# Fitting a nanobody to a DUF1643 protein

How does a binder grip a helix that mixes greasy side chains with charged ones, and also satisfy the polar loops beside it? This is the problem posed by a site on a DUF1643 domain-containing protein from Flavobacteriaceae. The structures and the effect of every mutation are computational predictions, not measurements.

Target sequence: MSNEWIYKTNKDNTARYTLGKQGKRNLICIGINPHYAEPNNLDHTLKRVRNISKNNGYDGWLMLNLYPQRGRYAVNVIPSLQKQIISDNIYFIKEALTLNSYKDVWAAWGGDITEHKYFKYCLEEIYKVLNDDYNWMNYGDLAYKDTHPRHPSRTPDSLTFKKFDIAYYLKEIL

Starting nanobody: QVQLQESGGGLVQAGGSLRLSCAASGNISSFYRLGWYRQAPGKEREFVAAIFKDGLTFYADSVKGRFTISRDNAKNTVYLQMNSLKPEDTAVYYCASSNLSYWGQGTQVTVSS

Predicted structure:
């Protein structure tokens, strides 16, 4: 049935891989890492993702993140564990993509992508899954002198989606 | 532009087997994932199986253990081996690209009791 919740976490709820609503015209949004949001209890960021999606003609949305660990659990760990955490994120992203139709991808991680080198690796792994077969976009103008796509929490509702050149971004910016 | 061509459908008795093929051409980035979907008359299209370029597979619960998806990356061709077929598997089977924007014409599978 359309409008069902999409929601995947790890067992102890320290990571969230997917959160969204199934619709006929769906929008993927990619943030940096999740906070507390869950079905029927969205945080500020997810309320904005839902509302911006609706205002732009999407009746479904899917929130993904570069790194799946929630807020305070997003700490540096040994490389082998971090690789597993990232691999799990990619697994559940792939699962979500088999269940629903997606075409448009909203890049929304903000400038915080530069805070750790592993965020670039996360984005590269997601790009291998989505690649240029999807329509990459950002909401409004890029931040930091046309460098990084804006995070939803600090944008007005009146902006428009613009093409985001993900291949250029990965090669020349990060 | 992605082009998808299914083959291998037909009529088979319950308990029998069929092997479907999906040959993909066009933009190579669209071959990262290929999937099988099916639609019975009067029903919504449903997911059957998918395979990613790295070999990772996903199956609908209704076909797990009976169907096997595989991929020949050199040929950009995906196969669906369907064993222990049931009348409920009767449908048009469609091959679809990564973002589900491109679909083949479908191949009919009919399972008689």
């Amino acid at each position: 049935m359309s409008n069902e919740w999409i929601y995947k976490t790890n067992k102890d709820n320290t990571a969230r891989y997917t959160l969204g609503k199934q619709g006929k015209r769906n929008l993927i949004c990619i943030g940096i890492n999740p906070h507390y949001a869950e079905p029927n209890n969205l945080d500020h960021t997810l309320k904005r993702v839902r509302n911006i999606s609706k205002n732009n003609g999407y009746d479904g949305w899917l929130m993904l993140n570069l790194y799946p660990q929630r807020g305070r659990y997003a700490v540096n760990v040994i490389p082998s564990l971090q690789k597993q955490i990232i691999s799990d994120n990619i697994y559940f992203i792939k699962e979500a993509l088999t269940l629903n139709s997606y075409k448009d991808v909203w890049a929304a991680w903000g400038g915080d992508i530069t805070e750790h080198k592993y965020f670039k690796y996360c984005l590269e792994e997601i790009y291998k899954v989505l690649n240029d077969d999807y329509n990459w976009m950002n909401y409004g103008d890029l931040a930091y002198k046309d460098t990084h796509p804006r995070h939803p929490s600090r944008t007005p509702d009146s902006l428009t989606f613009k093409k985001f050149d993900i291949a250029y971004y990965l090669k020349e910016i990060l | 532009q992605v082009q998808l061509q299914e083959s291998g459908g037909g009529l088979v008795q319950a308990g029998g087997s069929l092997r479907l093929s999906c040959a993909a051409s066009g933009n190579i980035s669209s071959f990262y994932r290929l999937g099988w979907y099916r639609q019975a008359p009067g029903k919504e299209r449903e997911f059957v199986a998918a395979i990613f370029k790295d070999g990772l597979t996903f199956y609908a619960d209704s076909v797990k253990g009976r169907f096997t998806i595989s991929r020949d990356n050199a040929k950009n061709t995906v196969y669906l081996q369907m064993n222990s077929l049931k009348p409920e598997d009767t449908a048009v089977y469609y091959c679809a690209s990564s973002n589900l924007s491109y679909w083949g014409q479908g191949t009919q599978v009919t399972v008689s009791s």

Numbering is sequential along each chain, with no antibody scheme. Every mutation is in the binder and is judged against the template, the best design so far.

## CDR loops at the helix and its rim

Q: What happens with S30R in CDR1 and N99F in CDR3?

A: Predicted affinity decreases sharply. Binder S30 only grazes target D133, while N99 hydrogen-bonds to the D133 backbone and rests on target Y134. The variant has no reliable pose, and the two mutations' effects cannot be separated.

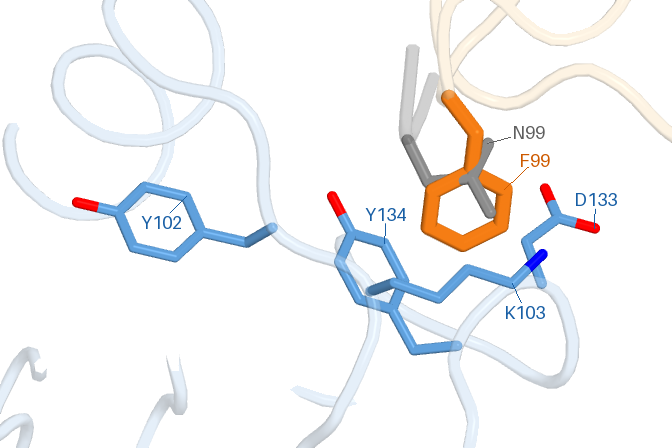
N99F near target D133 and Y134, with the old side chain gray, the new one orange and target residues blue. In every panel, a dashed line is a polar contact in that particular model; some don't hold up in repeat predictions, and the text doesn't count them.

Q: And N99Y alone?

A: This is another large predicted loss, again without a dependable pose. An aromatic ring may be too bulky for the spot where asparagine meets the target backbone.

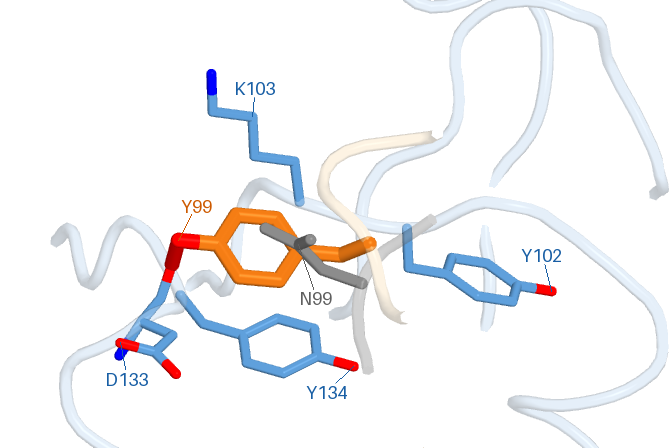
N99Y near target Y102, K103, D133 and Y134.

Q: How does F52L fare in CDR2?

A: It is expected to hurt badly. Binder F52 lies against target K94 and T98, and with leucine the model cannot place the nanobody confidently. A flat ring probably covers this stretch of helix better than a branched chain.

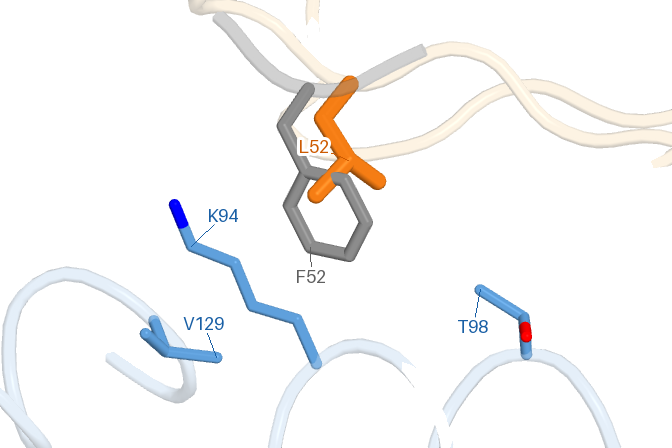
F52L beside target K94, T98 and V129.

## The helix end and neighbouring loops

Q: What does L100R do in CDR3?

A: Predicted affinity increases, and this design becomes the template. Leucine only leans on target S101. Arginine keeps that contact and hydrogen-bonds to the backbone of target L97, T98 and N100. Carbonyls exposed at a helix end suit a positively charged donor, which plausibly outweighs the loss of binder Y37's bond to target T98.

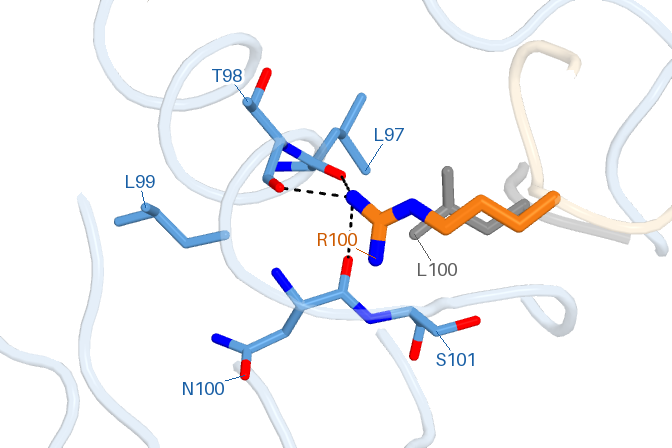
L100R with target L97, T98, L99, N100 and S101.

Q: What about R33F in CDR1 together with N99T?

A: The pair is superior by the score, and both are carried forward. Binder R33 hardly reaches the helix in the template, whereas F33 packs against target T98. T99 keeps a hydrogen bond to target D133 and contact with Y134, adds packing on K103 and D133, and bonds through its backbone to target S101. Either mutation could account for the gain.

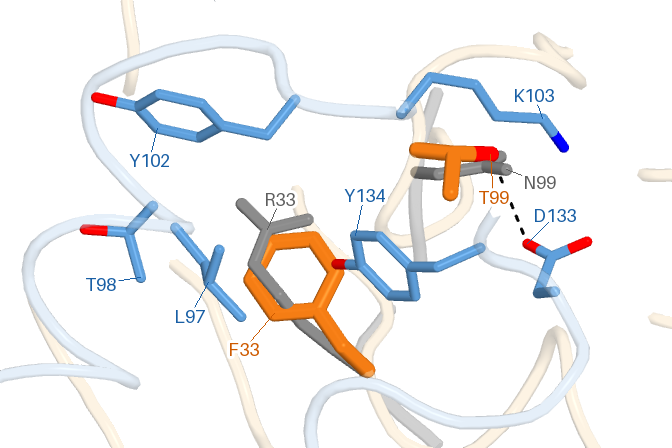
R33F and N99T with target L97, T98, K103, D133 and Y134.

## The helix face and Y134

Q: What is the effect of F58Y in CDR2?

A: Predicted affinity falls steeply. Like phenylalanine, tyrosine covers target Y91, K94, E95 and T98, and it even adds a hydrogen bond to the Y91 backbone. Binder S29 loses its bond to target N131 and binder L56 leaves K94, but these changes hardly explain so large a drop.

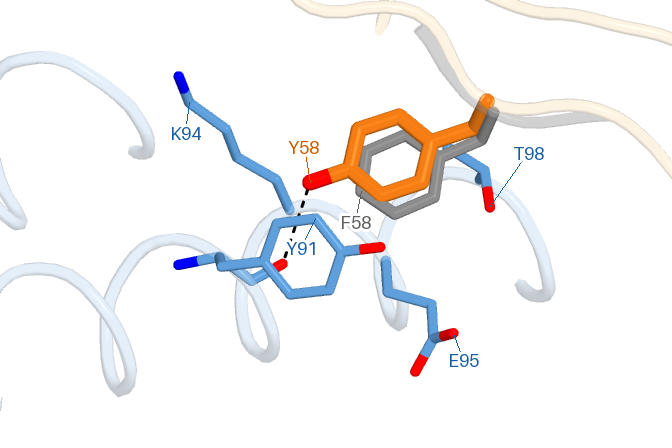
F58Y against target Y91, K94, E95 and T98.

Q: How does S98T in CDR3 compare?

A: It is inferior by the score. Both side chains touch target Y134, but binder S29 and Y32 lose contact with target N131 and K128, respectively. The added methyl may nudge neighbouring CDR1 out of place.

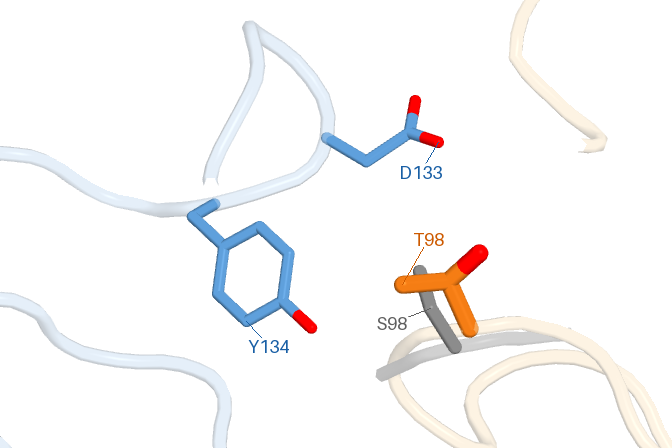
S98T beside target D133 and Y134.

Q: What follows from F52T?

A: A large predicted loss follows. Threonine reaches target K94 but not T98, and binder A50 also comes away from T98. Binder F33 gains contacts with the helix, yet these apparently cannot replace the missing ring.

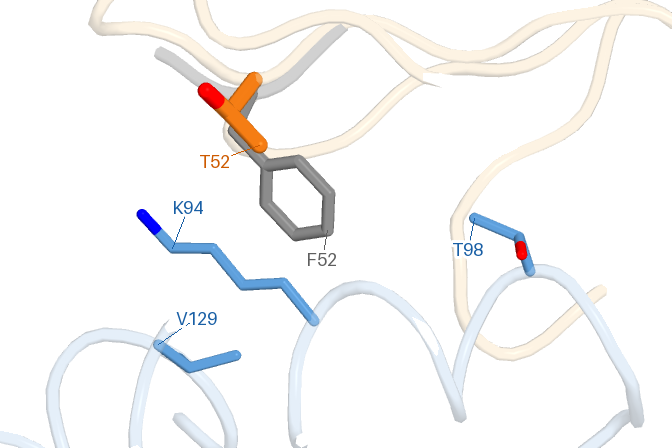
F52T near target K94, T98 and V129.

Q: How does the design respond to F58D?

A: Predicted affinity decreases greatly, and no trustworthy pose emerges. Aspartate gives up the ring's broad packing and would probably put a negative charge near target E95.

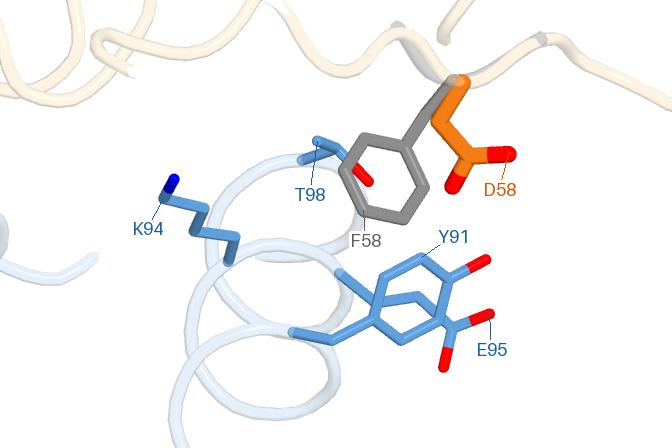
F58D laid onto the earlier design's pose, near target Y91, K94, E95 and T98.

Q: What if F52L is combined with S98G?

A: The combination is far inferior by the score. Binder L52 holds target K94 but loses T98, and G98 scarcely brushes target Y134. Since F52L alone fares badly on the starting design, it may be enough to explain this result, leaving glycine's share unknown.

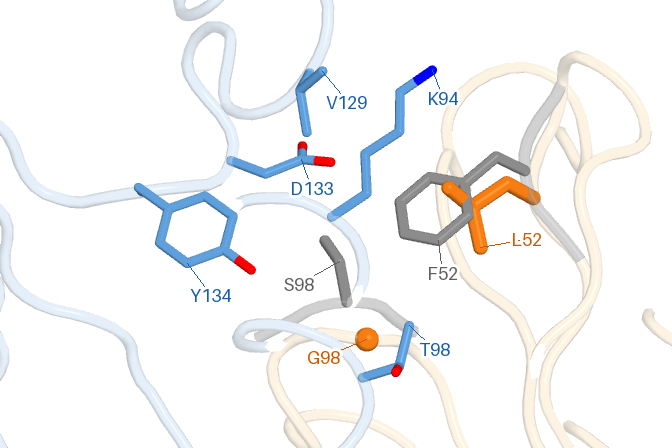
F52L and S98G with target K94, T98, V129, D133 and Y134.

## Around D133 and back along the helix

Q: What does Y32W do in CDR1?

A: It is expected to hurt. Tyrosine lies against target K94, K128 and V129, whereas tryptophan sits on V129, N131 and Y134 and hydrogen-bonds to D133. Binder S29, S30 and S98 all lose contacts, suggesting that the larger ring crowds its neighbours.

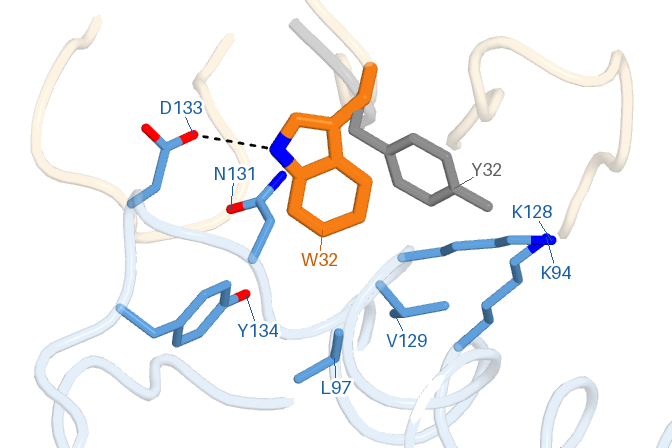
Y32W among target K94, K128, V129, N131, D133 and Y134.

Q: How do T99N and S101G fare together in CDR3?

A: Predicted affinity decreases. Binder N99 bonds to the target D133 backbone and touches Y134, but lacks threonine's contacts with target K103 and S101. Binder G101 gives up serine's faint touch on K103. This hints that threonine suits position 99, though glycine's flexibility could also be responsible.

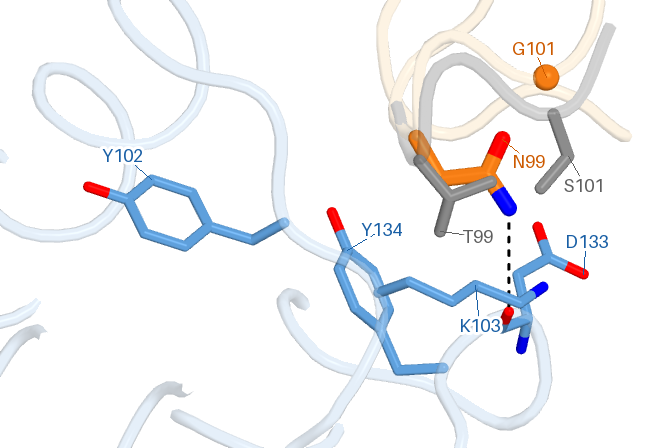
T99N and S101G near target Y102, K103, D133 and Y134.

Q: What comes of S97D with R100K, both in CDR3?

A: The score is essentially unchanged, so the template stays. Binder position 97 has no lasting target contact with either residue. K100 still rests on target S101 and bonds to the L97 backbone, but loses the bonds to target T98 and N100. A positive charge at the helix end may matter more than each individual bond.

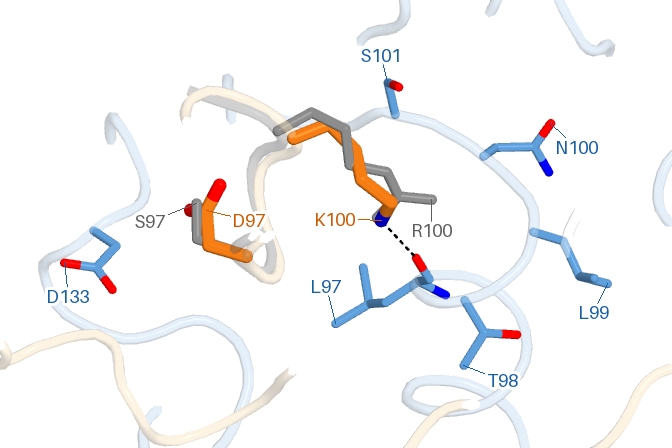
R100K and S97D with target L97, T98, N100, S101 and D133.

Q: What is the outcome of F58N?

A: It brings a heavy predicted loss and leaves the pose uncertain. Asparagine is neutral, so charge alone is unlikely to explain the aspartate result. Together with tyrosine, these variants suggest that the patch from target Y91 to T98 prefers a wholly nonpolar ring.

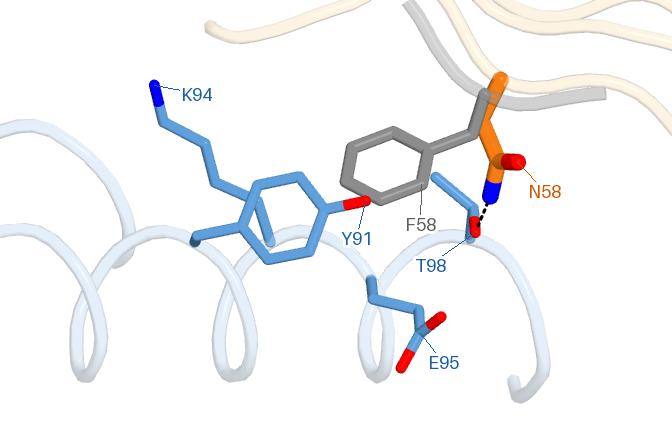
F58N near target Y91, K94, E95 and T98.

Q: Where does Y32R leave the design?

A: It is inferior by the score. Arginine trades tyrosine's packing on target K94, K128 and V129 for packing and a hydrogen bond at N131. Binder S29 and S30 lose their hydrogen bonds. A long cation may sit poorly near the target's lysines.

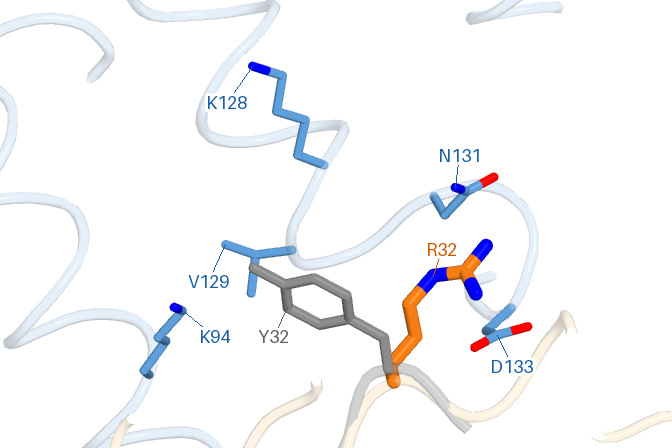
Y32R among target K94, K128, V129, N131 and D133.

Q: And what does Y32A do?

A: Predicted affinity increases, making this the template. The tyrosine packing disappears, but the backbone of binder A32 hydrogen-bonds to target D133, as does binder S98. Binder F33 gains contact with target L97, and F52 with V129. A small residue probably lets these neighbours settle closer than tyrosine, tryptophan or arginine allows. The S29 and S30 bonds vanish here too, so their loss alone cannot explain the other results at position 32.

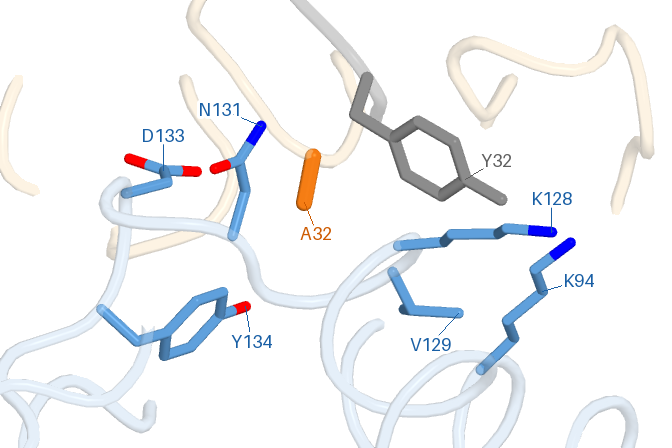
Y32A among target K94, K128, V129, N131, D133 and Y134.

## The whole interface

The best design overall carries Y32A, R33F, N99T and L100R. It is far superior to the start by the score, and its interface is modelled with confidence.

Final nanobody: QVQLQESGGGLVQAGGSLRLSCAASGNISSFAFLGWYRQAPGKEREFVAAIFKDGLTFYADSVKGRFTISRDNAKNTVYLQMNSLKPEDTAVYYCASSTRSYWGQGTQVTVSS

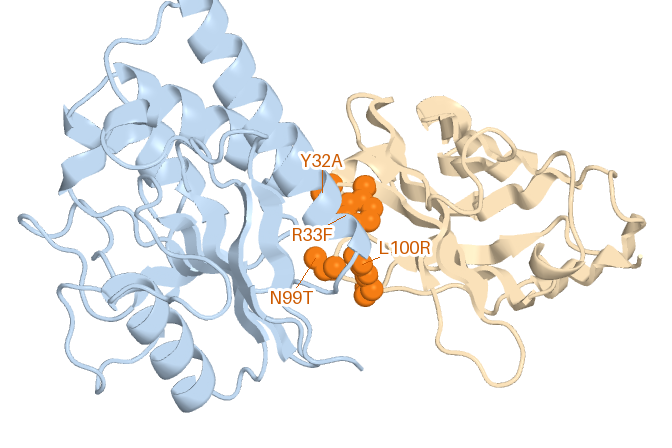
The final complex, with the target pale blue, the binder pale orange and side chains that differ from the start as orange spheres.

On the target helix from Y91 to L99, the predictions favor nonpolar cover, above all phenylalanine at binder positions 52 and 58. Binder F33, F47, A50 and L56 extend that cover, D54 forms a salt bridge with target K94, and Y37 bonds to the target T98 backbone, though none of these is tested in isolation.

At the helix end, they favor a long, positively charged donor at binder position 100: arginine, or perhaps lysine. Around target D133 and Y134, they favor small residues, namely binder A32, S98 and probably T99.

The changes they argue against are aromatic rings at binder position 99, bulky side chains at 32, an extra methyl at 98, smaller replacements for F52, and polar groups at 58, even when these add a hydrogen bond.